# An antibody Fv against a Bacillota winged helix-turn-helix protein

The binder covers a strand, the loop that follows it and part of a nearby helix, a surface mixing basic and hydrophobic side chains. The target is a winged helix-turn-helix domain-containing protein from Bacillota, possibly just one domain of it.

Target: MKFAIRDEMIHLPLKQFELVFELAKHPEQIFSREQLIEKIWGMDYDGFDRTVDVHIKRIRENLGHLPGFKVVTVRGLGYKVEVE

Starting Fv: VH: EVQLQQSGPELVKPGASVKISCKASGYTFTKYAMNWVKQSPEKSLEWIGEMIPLVGKVTYNQNFKAKATLTVDQSSSTAYMQLKSLTSEDSAVYYCARLRLYATPDDSYGMDVWGTGTTVTVSS VL: DIQMTQSPASLSASVGATVTITCRTSENIDNELAWYQQRQGKSPQLLVYAASKLADGVPSRFSGSGSGTQYSLKINSLQSEDVARYYCQHSFSRPITFGGGTQLEIK

Folding the sequences together gives this model.
Amino acid sequence: MKFAIRDEMIHLPLKQFELVFELAKHPEQIFSREQLIEKIWGMDYDGFDRTVDVHIKRIRENLGHLPGFKVVTVRGLGYKVEVE
Amino acid sequence: EVQLQQSGPELVKPGASVKISCKASGYTFTKYAMNWVKQSPEKSLEWIGEMIPLVGKVTYNQNFKAKATLTVDQSSSTAYMQLKSLTSEDSAVYYCARLRLYATPDDSYGMDVWGTGTTVTVSS
Amino acid sequence: DIQMTQSPASLSASVGATVTITCRTSENIDNELAWYQQRQGKSPQLLVYAASKLADGVPSRFSGSGSGTQYSLKINSLQSEDVARYYCQHSFSRPITFGGGTQLEIK
Repeated sequence: MKFAIRDEMIHLPLKQFELVFELAKHPEQIFSREQLIEKIWGMDYDGFDRTVDVHIKRIRENLGHLPGFKVVTVRGLGYKVEVE
Repeated sequence: EVQLQQSGPELVKPGASVKISCKASGYTFTKYAMNWVKQSPEKSLEWIGEMIPLVGKVTYNQNFKAKATLTVDQSSSTAYMQLKSLTSEDSAVYYCARLRLYATPDDSYGMDVWGTGTTVTVSS
Repeated sequence: DIQMTQSPASLSASVGATVTITCRTSENIDNELAWYQQRQGKSPQLLVYAASKLADGVPSRFSGSGSGTQYSLKINSLQSEDVARYYCQHSFSRPITFGGGTQLEIK
């Protein structure tokens, strides 16, 4: 999946794109792992909440060079995106 | 200056309860989780649990679920830990310590400020 | 729960020596590892966070390294004020756990 953030073209696997897009729709909003699982993998997903953590790690590897854009861990609560 | 000031030492009898306070100052209270740690006389450290003041969420170490209750008063930036049904095994120094709530891999800080410590002594 | 196996339990070294304390974890903690120093009668103080980053005010003779399941704290040019107990700790998941500690003495 290809898209642009801050005028840079980005290539992500579909699930990573969906995850970044969901977070970026509401910057600064904290999404729990459960909320992200439900939104991205569906209510019937039977895997681990850690699936989100693996995808966040991959997203950070792919997007970690973008200035003013970062995926923030909110320890004990979930994830958010900060945009400058 | 960032400080975590704990209440003073407690000398109590078996079966009693104590409530330890940890007053935070010098920082934005809701940007951190407050952690509680037991240091035994043998110097081992055990994590008791954390309170996230931003949303009021508490997470306990399973070993302490029946022993400890963590609360917070946001208006005074004070965290509390109540320990109940005390036995000699609960004699220890108890610390509060803050942990940044917001982290990335490059700035995943540890417990950068610890409280002054509260010695609890349970005597017969 | 993630087990933190810290070694050695104690060590003694001369001023000026280099010492290394190790911390093995029972699973990958993605460098969410911290090291603490606790001097006698004092609260613990953060030395290293994120496995390798020095906390503010910590002398450069301290360094952290490692990844995955194996981490180390190194003290170069050991000073008499470094007599303390040292702990590793992960914050990767809950519960947070600590290593058993290492008592450092000057011989």

All structures and effects on binding here come from a prediction model, not from measurement. Numbering runs sequentially along each chain. Each variant is built on the current lead, the best design so far, and its mutations are kept only if it outperforms that lead.

## Heavy Leu99→Val and Ala103→Ser, light Phe92→Tyr

Heavy Leu99 and Ala103, in CDR-H3, rest against target Arg75, and Ala103 pairs backbones with target Thr73. Light Phe92, in CDR-L3, grazes target Arg50. What do three conservative changes do?

The predicted effect is neutral. Val99 still meets Arg75, while Ser103 and Tyr92 gain backbone hydrogen bonds to target Arg60 and Arg50, respectively. Heavy Glu50 forms a salt bridge with Arg75, but heavy Arg100 and Ser108 lose their bonds to it. Gains and losses may cancel.

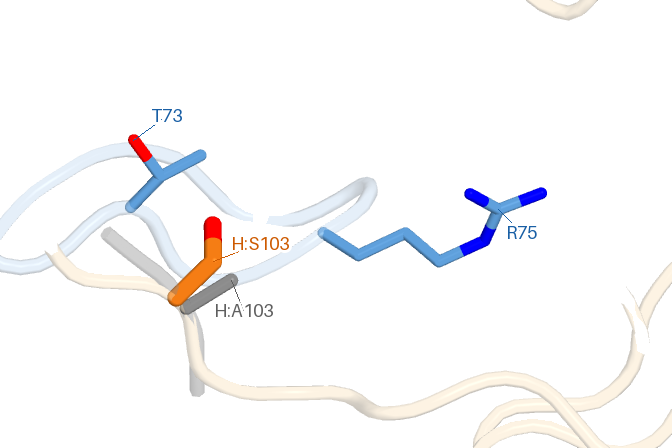
Heavy Ala103→Ser beside target Thr73 and Arg75, with the old side chain gray, the new one orange and target residues blue. These views use one predicted model apiece and draw its polar contacts as dashes; a bond that most other predictions lack is treated as absent in the text.

## Heavy Leu54→Phe and Leu101→Met, light Ser91→Ala

Heavy Leu101 lies against target Val74 and pairs backbones with target Arg75. Heavy Leu54 only brushes target Ile30, as light Ser91 does Arg75. How does the model respond?

The variant is strongly disfavored by the calculation, with no reliable placement. Flexible methionine may fit Val74 less well than leucine, though the other mutations could be responsible.

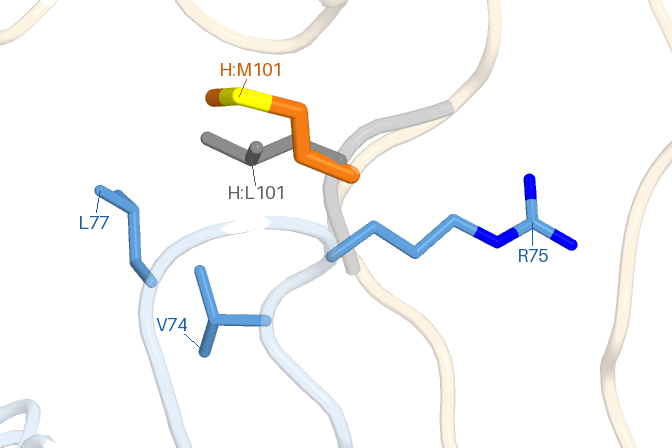
Heavy Leu101→Met, overlaid on the earlier pose, with target Val74, Arg75 and Leu77.

## Heavy Leu99→Ile, Arg100→Leu and Tyr102→Asn

Heavy Leu99 touches target Arg75, and the Arg100 backbone bonds to it. Heavy Tyr102 covers target Val72, Val74 and Lys80. What follows from rewriting this stretch?

The Fv is far less likely to bind, by the model, and its position becomes uncertain. Small, polar asparagine probably cannot cover the valines as a ring does, but its effect is not isolated.

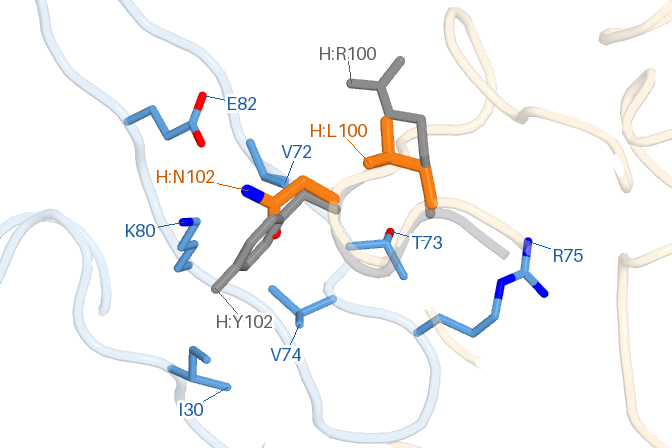
Heavy Tyr102→Asn and Arg100→Leu near target Val72, Val74, Arg75 and Lys80.

## Heavy Ala103→Ser, light Phe92→Tyr

Heavy Ala103 contacts target Thr73 and Arg75, and light Phe92 skims target Arg50. How do these mutations fare with heavy Leu99 left in place?

The predicted effect is strongly negative, and no dependable complex emerges. Only heavy position 99 separates this from the first variant, suggesting that valine there offsets a cost of this pair.

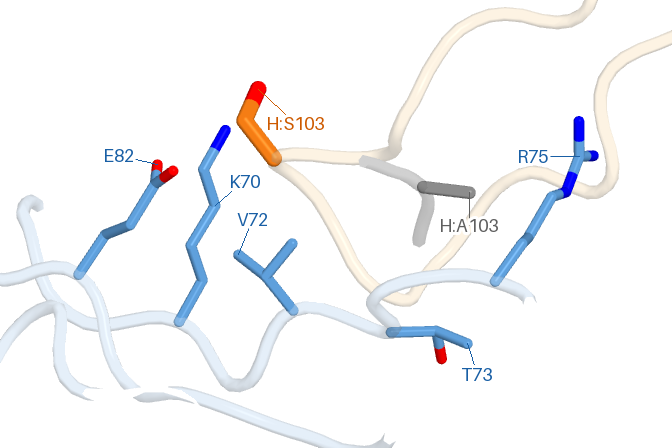
Heavy Ala103→Ser, overlaid on the earlier pose, near target Val72, Thr73 and Arg75.

## Heavy Tyr102→Thr and Tyr109→Thr

Heavy Tyr102 spans target Val72, Val74 and Lys80, while the Tyr109 backbone bonds to target Arg75. Can threonine stand in for both?

The modelled interface deteriorates sharply, leaving the binding geometry unresolved. Threonine keeps a hydroxyl but lacks the broad ring, which may matter for covering the valines or supporting the loop.

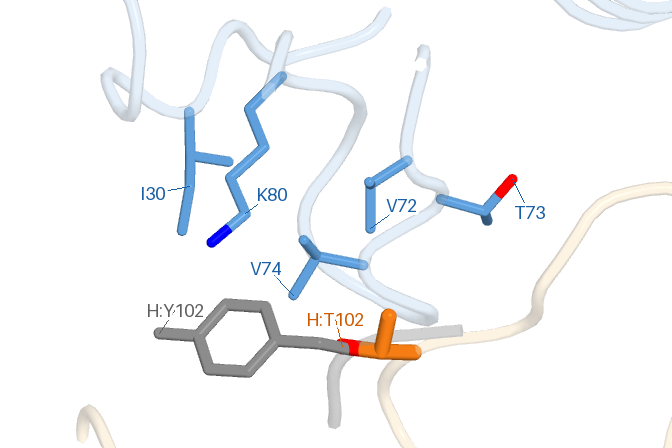
Heavy Tyr102→Thr with target Val72, Val74 and Lys80.

## Heavy Arg100→Tyr, light Ser91→Gln

Heavy Arg100 bonds through its backbone to target Arg75, which light Ser91 scarcely reaches. What happens when both neighbors change?

This variant is favored by the calculation and becomes the current lead. The longer Gln91 now lies against Arg75, while Tyr100 has little contact. Heavy Ala103 loses touch with Arg75, and light Asp30 loses its salt bridge to target Lys57. Glutamine's reach or the removal of a positive charge could explain the gain.

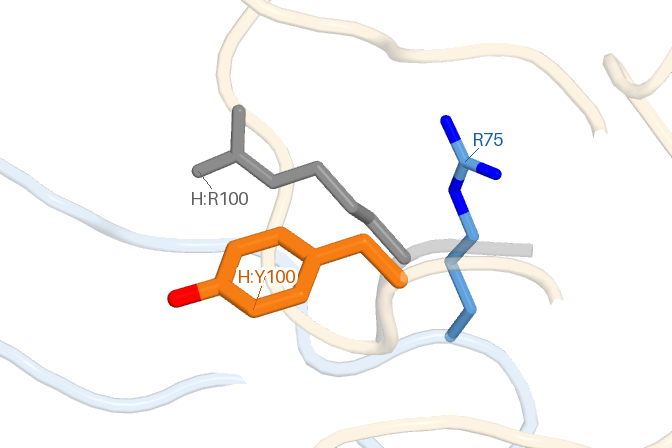
Heavy Arg100→Tyr beside target Arg75.

## Heavy Tyr100→Arg and Pro105→Asp, light Phe92→Tyr

Heavy Tyr100 grazes target Arg75, heavy Pro105 leans on target Arg60, and light Phe92 has no stable contact. How does this set compare?

The modelled interface improves, and the variant takes over as the current lead. The backbones of heavy Ala103, Thr104 and Asp105 now bond to Arg60, and heavy Asp106 settles against target Lys57. Tyr92 contacts target Arg50, including a backbone hydrogen bond. Arg100 stays peripheral, heavy Thr104 leaves target Val72, and heavy Ser108 releases Arg75. Replacing proline with an acid may help the loop wrap around Arg60, though the credit cannot be divided.

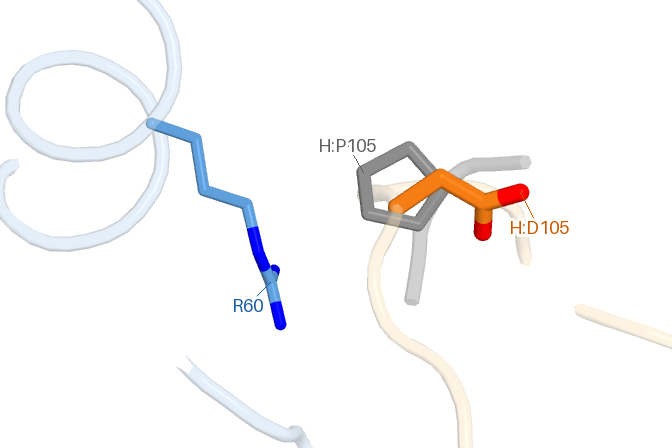
Heavy Pro105→Asp beside target Arg60.

## Heavy Ala103→Asn, light Tyr92→Gln and Ser93→Glu

The heavy Ala103 backbone bonds to target Arg60 and Thr73. Light Tyr92 holds target Arg50, which light Ser93 only brushes. Do these polar replacements suit the site?

The variant is much less likely to bind, by the model. Asn103 keeps the backbone bonds and light Gln91 gains a hydrogen bond to target Arg75, but Gln92 nearly loses Arg50 and Glu93 finds no lasting partner. Losing the ring beside Arg50 is a plausible cause.

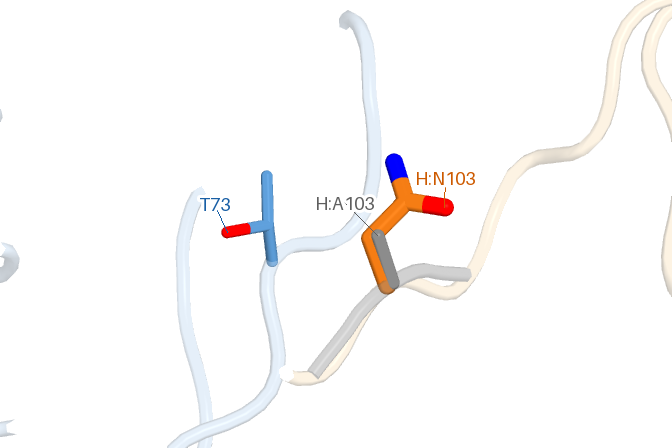
Heavy Ala103→Asn beside target Thr73.

## Heavy Asp106→Arg, light Gln91→Trp

Heavy Asp106 touches target Lys57 and forms a salt bridge with target Arg60. Light Gln91 now only skirts target Arg75. What do a charge reversal and a larger side chain bring?

The calculation strongly disfavors them and cannot place the Fv with confidence. Arginine probably repels the basic helix, and tryptophan may crowd Arg75.

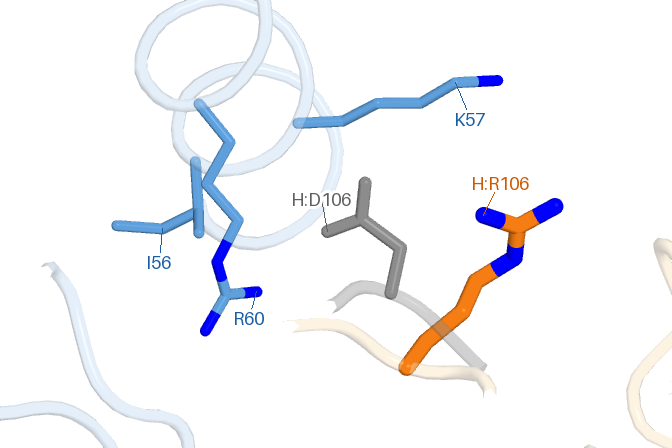
Heavy Asp106→Arg with target Ile56, Lys57 and Arg60.

## Heavy Tyr102→Arg, Ala103→Met and Asp106→His

Heavy Tyr102 covers target Val72, Val74 and Lys80, Ala103 bonds to target Thr73 and Arg60, and Asp106 meets target Lys57 and Arg60. How does the loop take these changes?

The predicted effect is severely negative, with no trustworthy arrangement. Likely costs include a positive charge near Lys80, extra bulk at heavy position 103 and the loss of the acid facing Arg60.

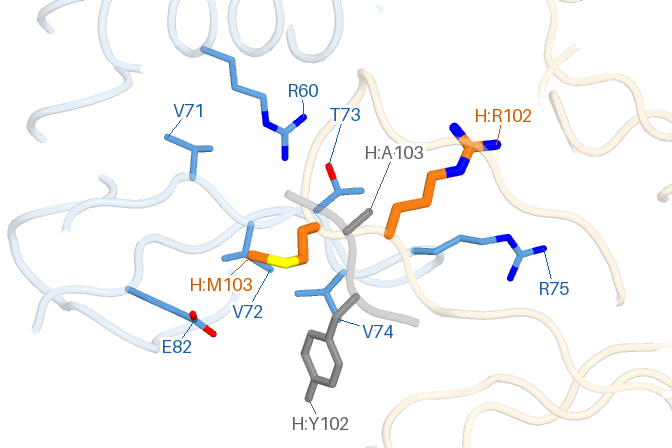
Heavy Ala103→Met and Tyr102→Arg, overlaid on the earlier pose, near target Arg60, Val72, Thr73 and Val74.

## Heavy Leu99→Trp and Asp106→Gly, light Tyr92→Phe

Heavy Leu99 meets target Arg75, heavy Asp106 engages target Lys57 and Arg60, and light Tyr92 holds target Arg50. What is the net result?

The modelled interface deteriorates. Trp99 still touches Arg75, now joined by heavy Glu50 and Leu101, and Phe92 preserves the Arg50 contacts. Gly106, however, cannot form the salt bridge, and heavy Asp105 loses its bond to Arg60. A looser hold on the helix seems the likeliest reason.

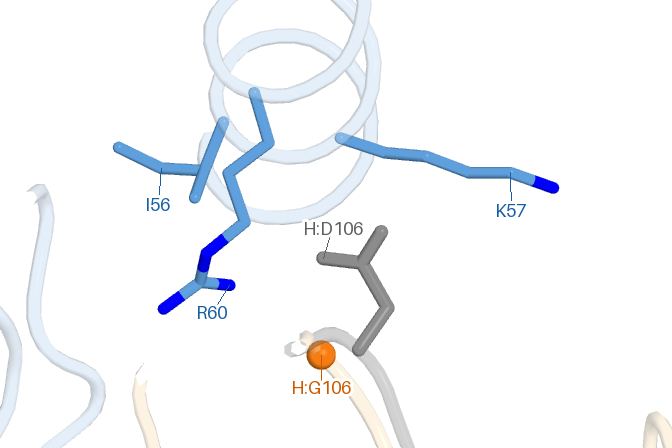
Heavy Asp106→Gly with target Ile56, Lys57 and Arg60.

## Heavy Asp105→Val

The heavy Asp105 backbone hydrogen-bonds to target Arg60. Does the side chain matter here?

This single mutation is heavily disfavored by the calculation. Val105 hardly reaches Arg60, and the bond disappears. Branched valine may distort the loop as well as removing a charge complementary to the helix. Earlier leads carried proline here, so charge is probably not the whole explanation.

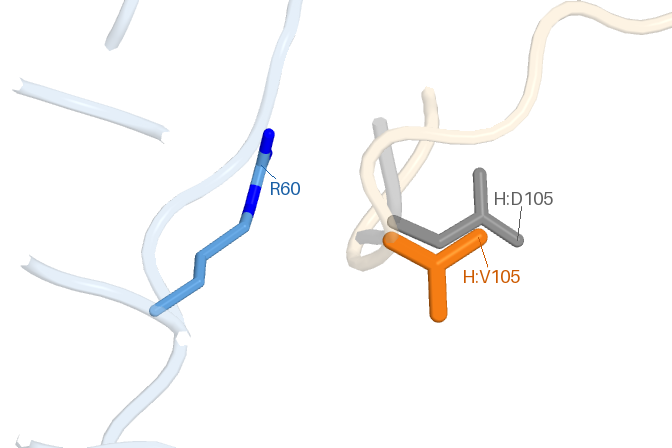
Heavy Asp105→Val beside target Arg60.

## Heavy Leu99→Lys, Leu101→Phe and Tyr102→Phe

Heavy Leu99 touches target Arg75, Leu101 meets target Val74 and Arg75, and Tyr102 covers target Val72, Val74 and Lys80. How do a lysine and two phenylalanines fit?

By the model, the Fv is far less likely to bind, and its placement is unreliable. Lysine may repel Arg75, and Phe101 may be too bulky. The result cannot show whether the Tyr102 hydroxyl matters.

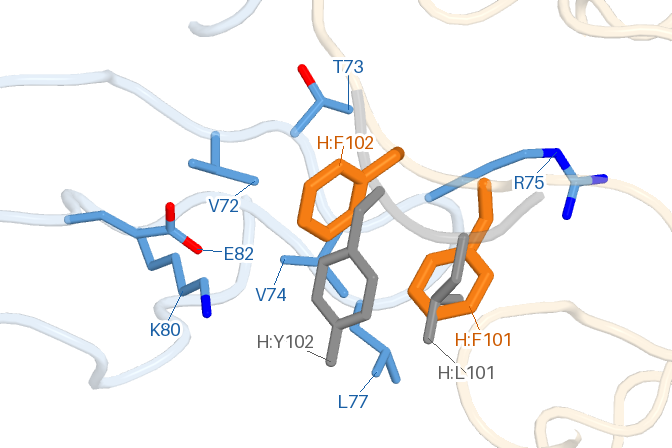
Heavy Tyr102→Phe and Leu101→Phe, overlaid on the earlier pose, near target Val72, Val74, Arg75 and Lys80.

## Heavy Arg100→Gln

Heavy Arg100 makes only glancing contact with target Arg75. What does removing its charge do?

The modelled interface is essentially unchanged, so arginine stays. Gln100 is just as peripheral, suggesting that this side chain contributes little.

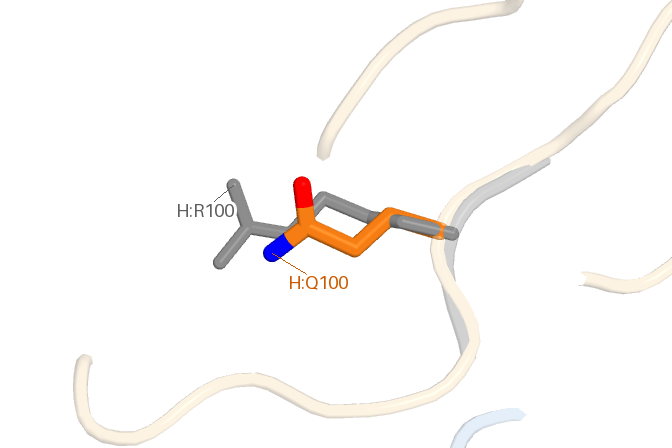
Heavy Arg100→Gln, with no target residue close enough to be drawn.

## Heavy Lys57→Asn

Heavy Lys57, in CDR-H2, hydrogen-bonds to the backbone of target Gly76. Can another hydrogen-bond donor serve?

The predicted effect is sharply negative, and the model finds no convincing complex. Asparagine is probably too short to reach Gly76, and it lacks the charge that strengthens lysine's bond.

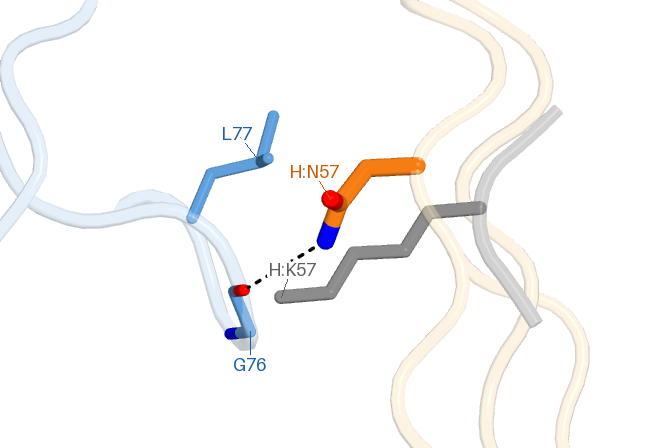
Heavy Lys57→Asn with target Gly76 and Leu77.

## Heavy Leu101→Ser, light Tyr92→His

Heavy Leu101 rests on target Val74 and pairs backbones with target Arg75, while light Tyr92 holds target Arg50. What comes of smaller, more polar residues?

The modelled interface deteriorates greatly, and the Fv has no well-defined position. Serine likely leaves Val74 uncovered, and histidine may suit Arg50 less well than tyrosine.

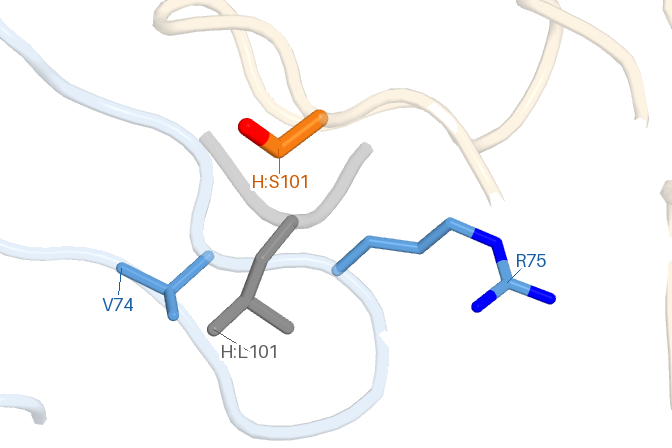
Heavy Leu101→Ser, overlaid on the earlier pose, with target Val74 and Arg75.

## Heavy Leu99→Val

Heavy Leu99 sits against target Arg75. What does shortening it do on its own?

The predicted effect is positive, making this the current lead. Val99 keeps the contact, heavy Glu50 and Leu101 close against Arg75, and light Gln91 hydrogen-bonds to it. Valine may let the arginine seat better. Similar heavy-chain contacts appeared in the Trp99 variant, so extra room alone may not explain them.

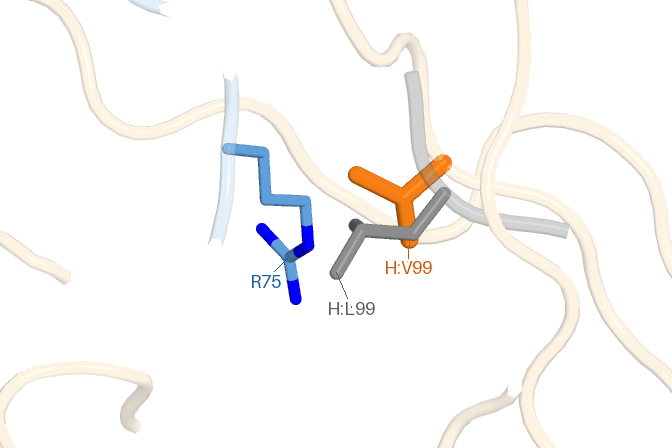
Heavy Leu99→Val beside target Arg75.

## What this target wants from a binder

The best design overall carries heavy Leu99→Val and Pro105→Asp with light Ser91→Gln and Phe92→Tyr. The calculation favors it greatly over the start and models its interface confidently.

Final Fv: VH: EVQLQQSGPELVKPGASVKISCKASGYTFTKYAMNWVKQSPEKSLEWIGEMIPLVGKVTYNQNFKAKATLTVDQSSSTAYMQLKSLTSEDSAVYYCARVRLYATDDDSYGMDVWGTGTTVTVSS VL: DIQMTQSPASLSASVGATVTITCRTSENIDNELAWYQQRQGKSPQLLVYAASKLADGVPSRFSGSGSGTQYSLKINSLQSEDVARYYCQHQYSRPITFGGGTQLEIK

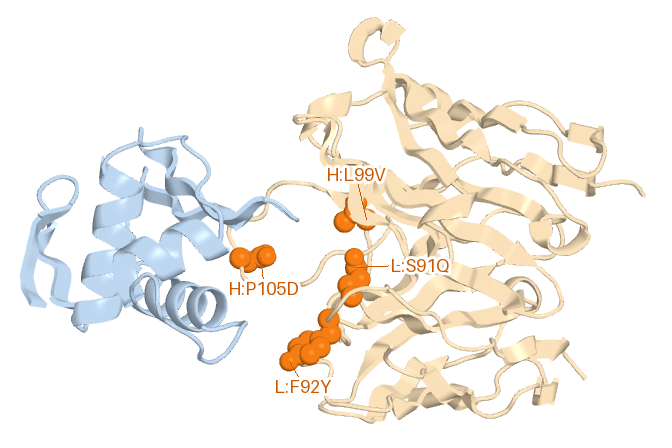
The final complex, with the target pale blue, the binder pale orange and side chains that differ from the start as orange spheres.

Along the target's strand and loop, the predictions favor backbone pairing with hydrophobic cover. Heavy Leu101 and Ala103 pair with target Arg75 and Thr73, while heavy Leu101 and Tyr102 cover target Val74, with the tyrosine extending over target Val72. Heavy Ile52 and Val55 meet target Leu77, and heavy Lys57 supplies a long, charged donor to target Gly76.

Around the target's arginines, the predictions favor acids and well-fitted neutral groups. Target Arg75 takes a salt bridge from heavy Glu50, a compact heavy Val99 and a hydrogen bond from light Gln91, although light Arg94 remains a like charge nearby. Target Arg60 takes backbone bonds from heavy residues 103 to 105, supported by aspartates at 105 and 106. Target Arg50 takes an aromatic ring at light 92 and a salt bridge from light Glu32. Heavy position 100 appears tolerant.

The clearest things to avoid, by the model, are valine at heavy 105 and asparagine at heavy 57, each tested alone. Replacing heavy Leu101, Tyr102 or Asp106, or adding positive charge against this basic surface, also looks unfavorable, though that evidence comes only from combined mutations.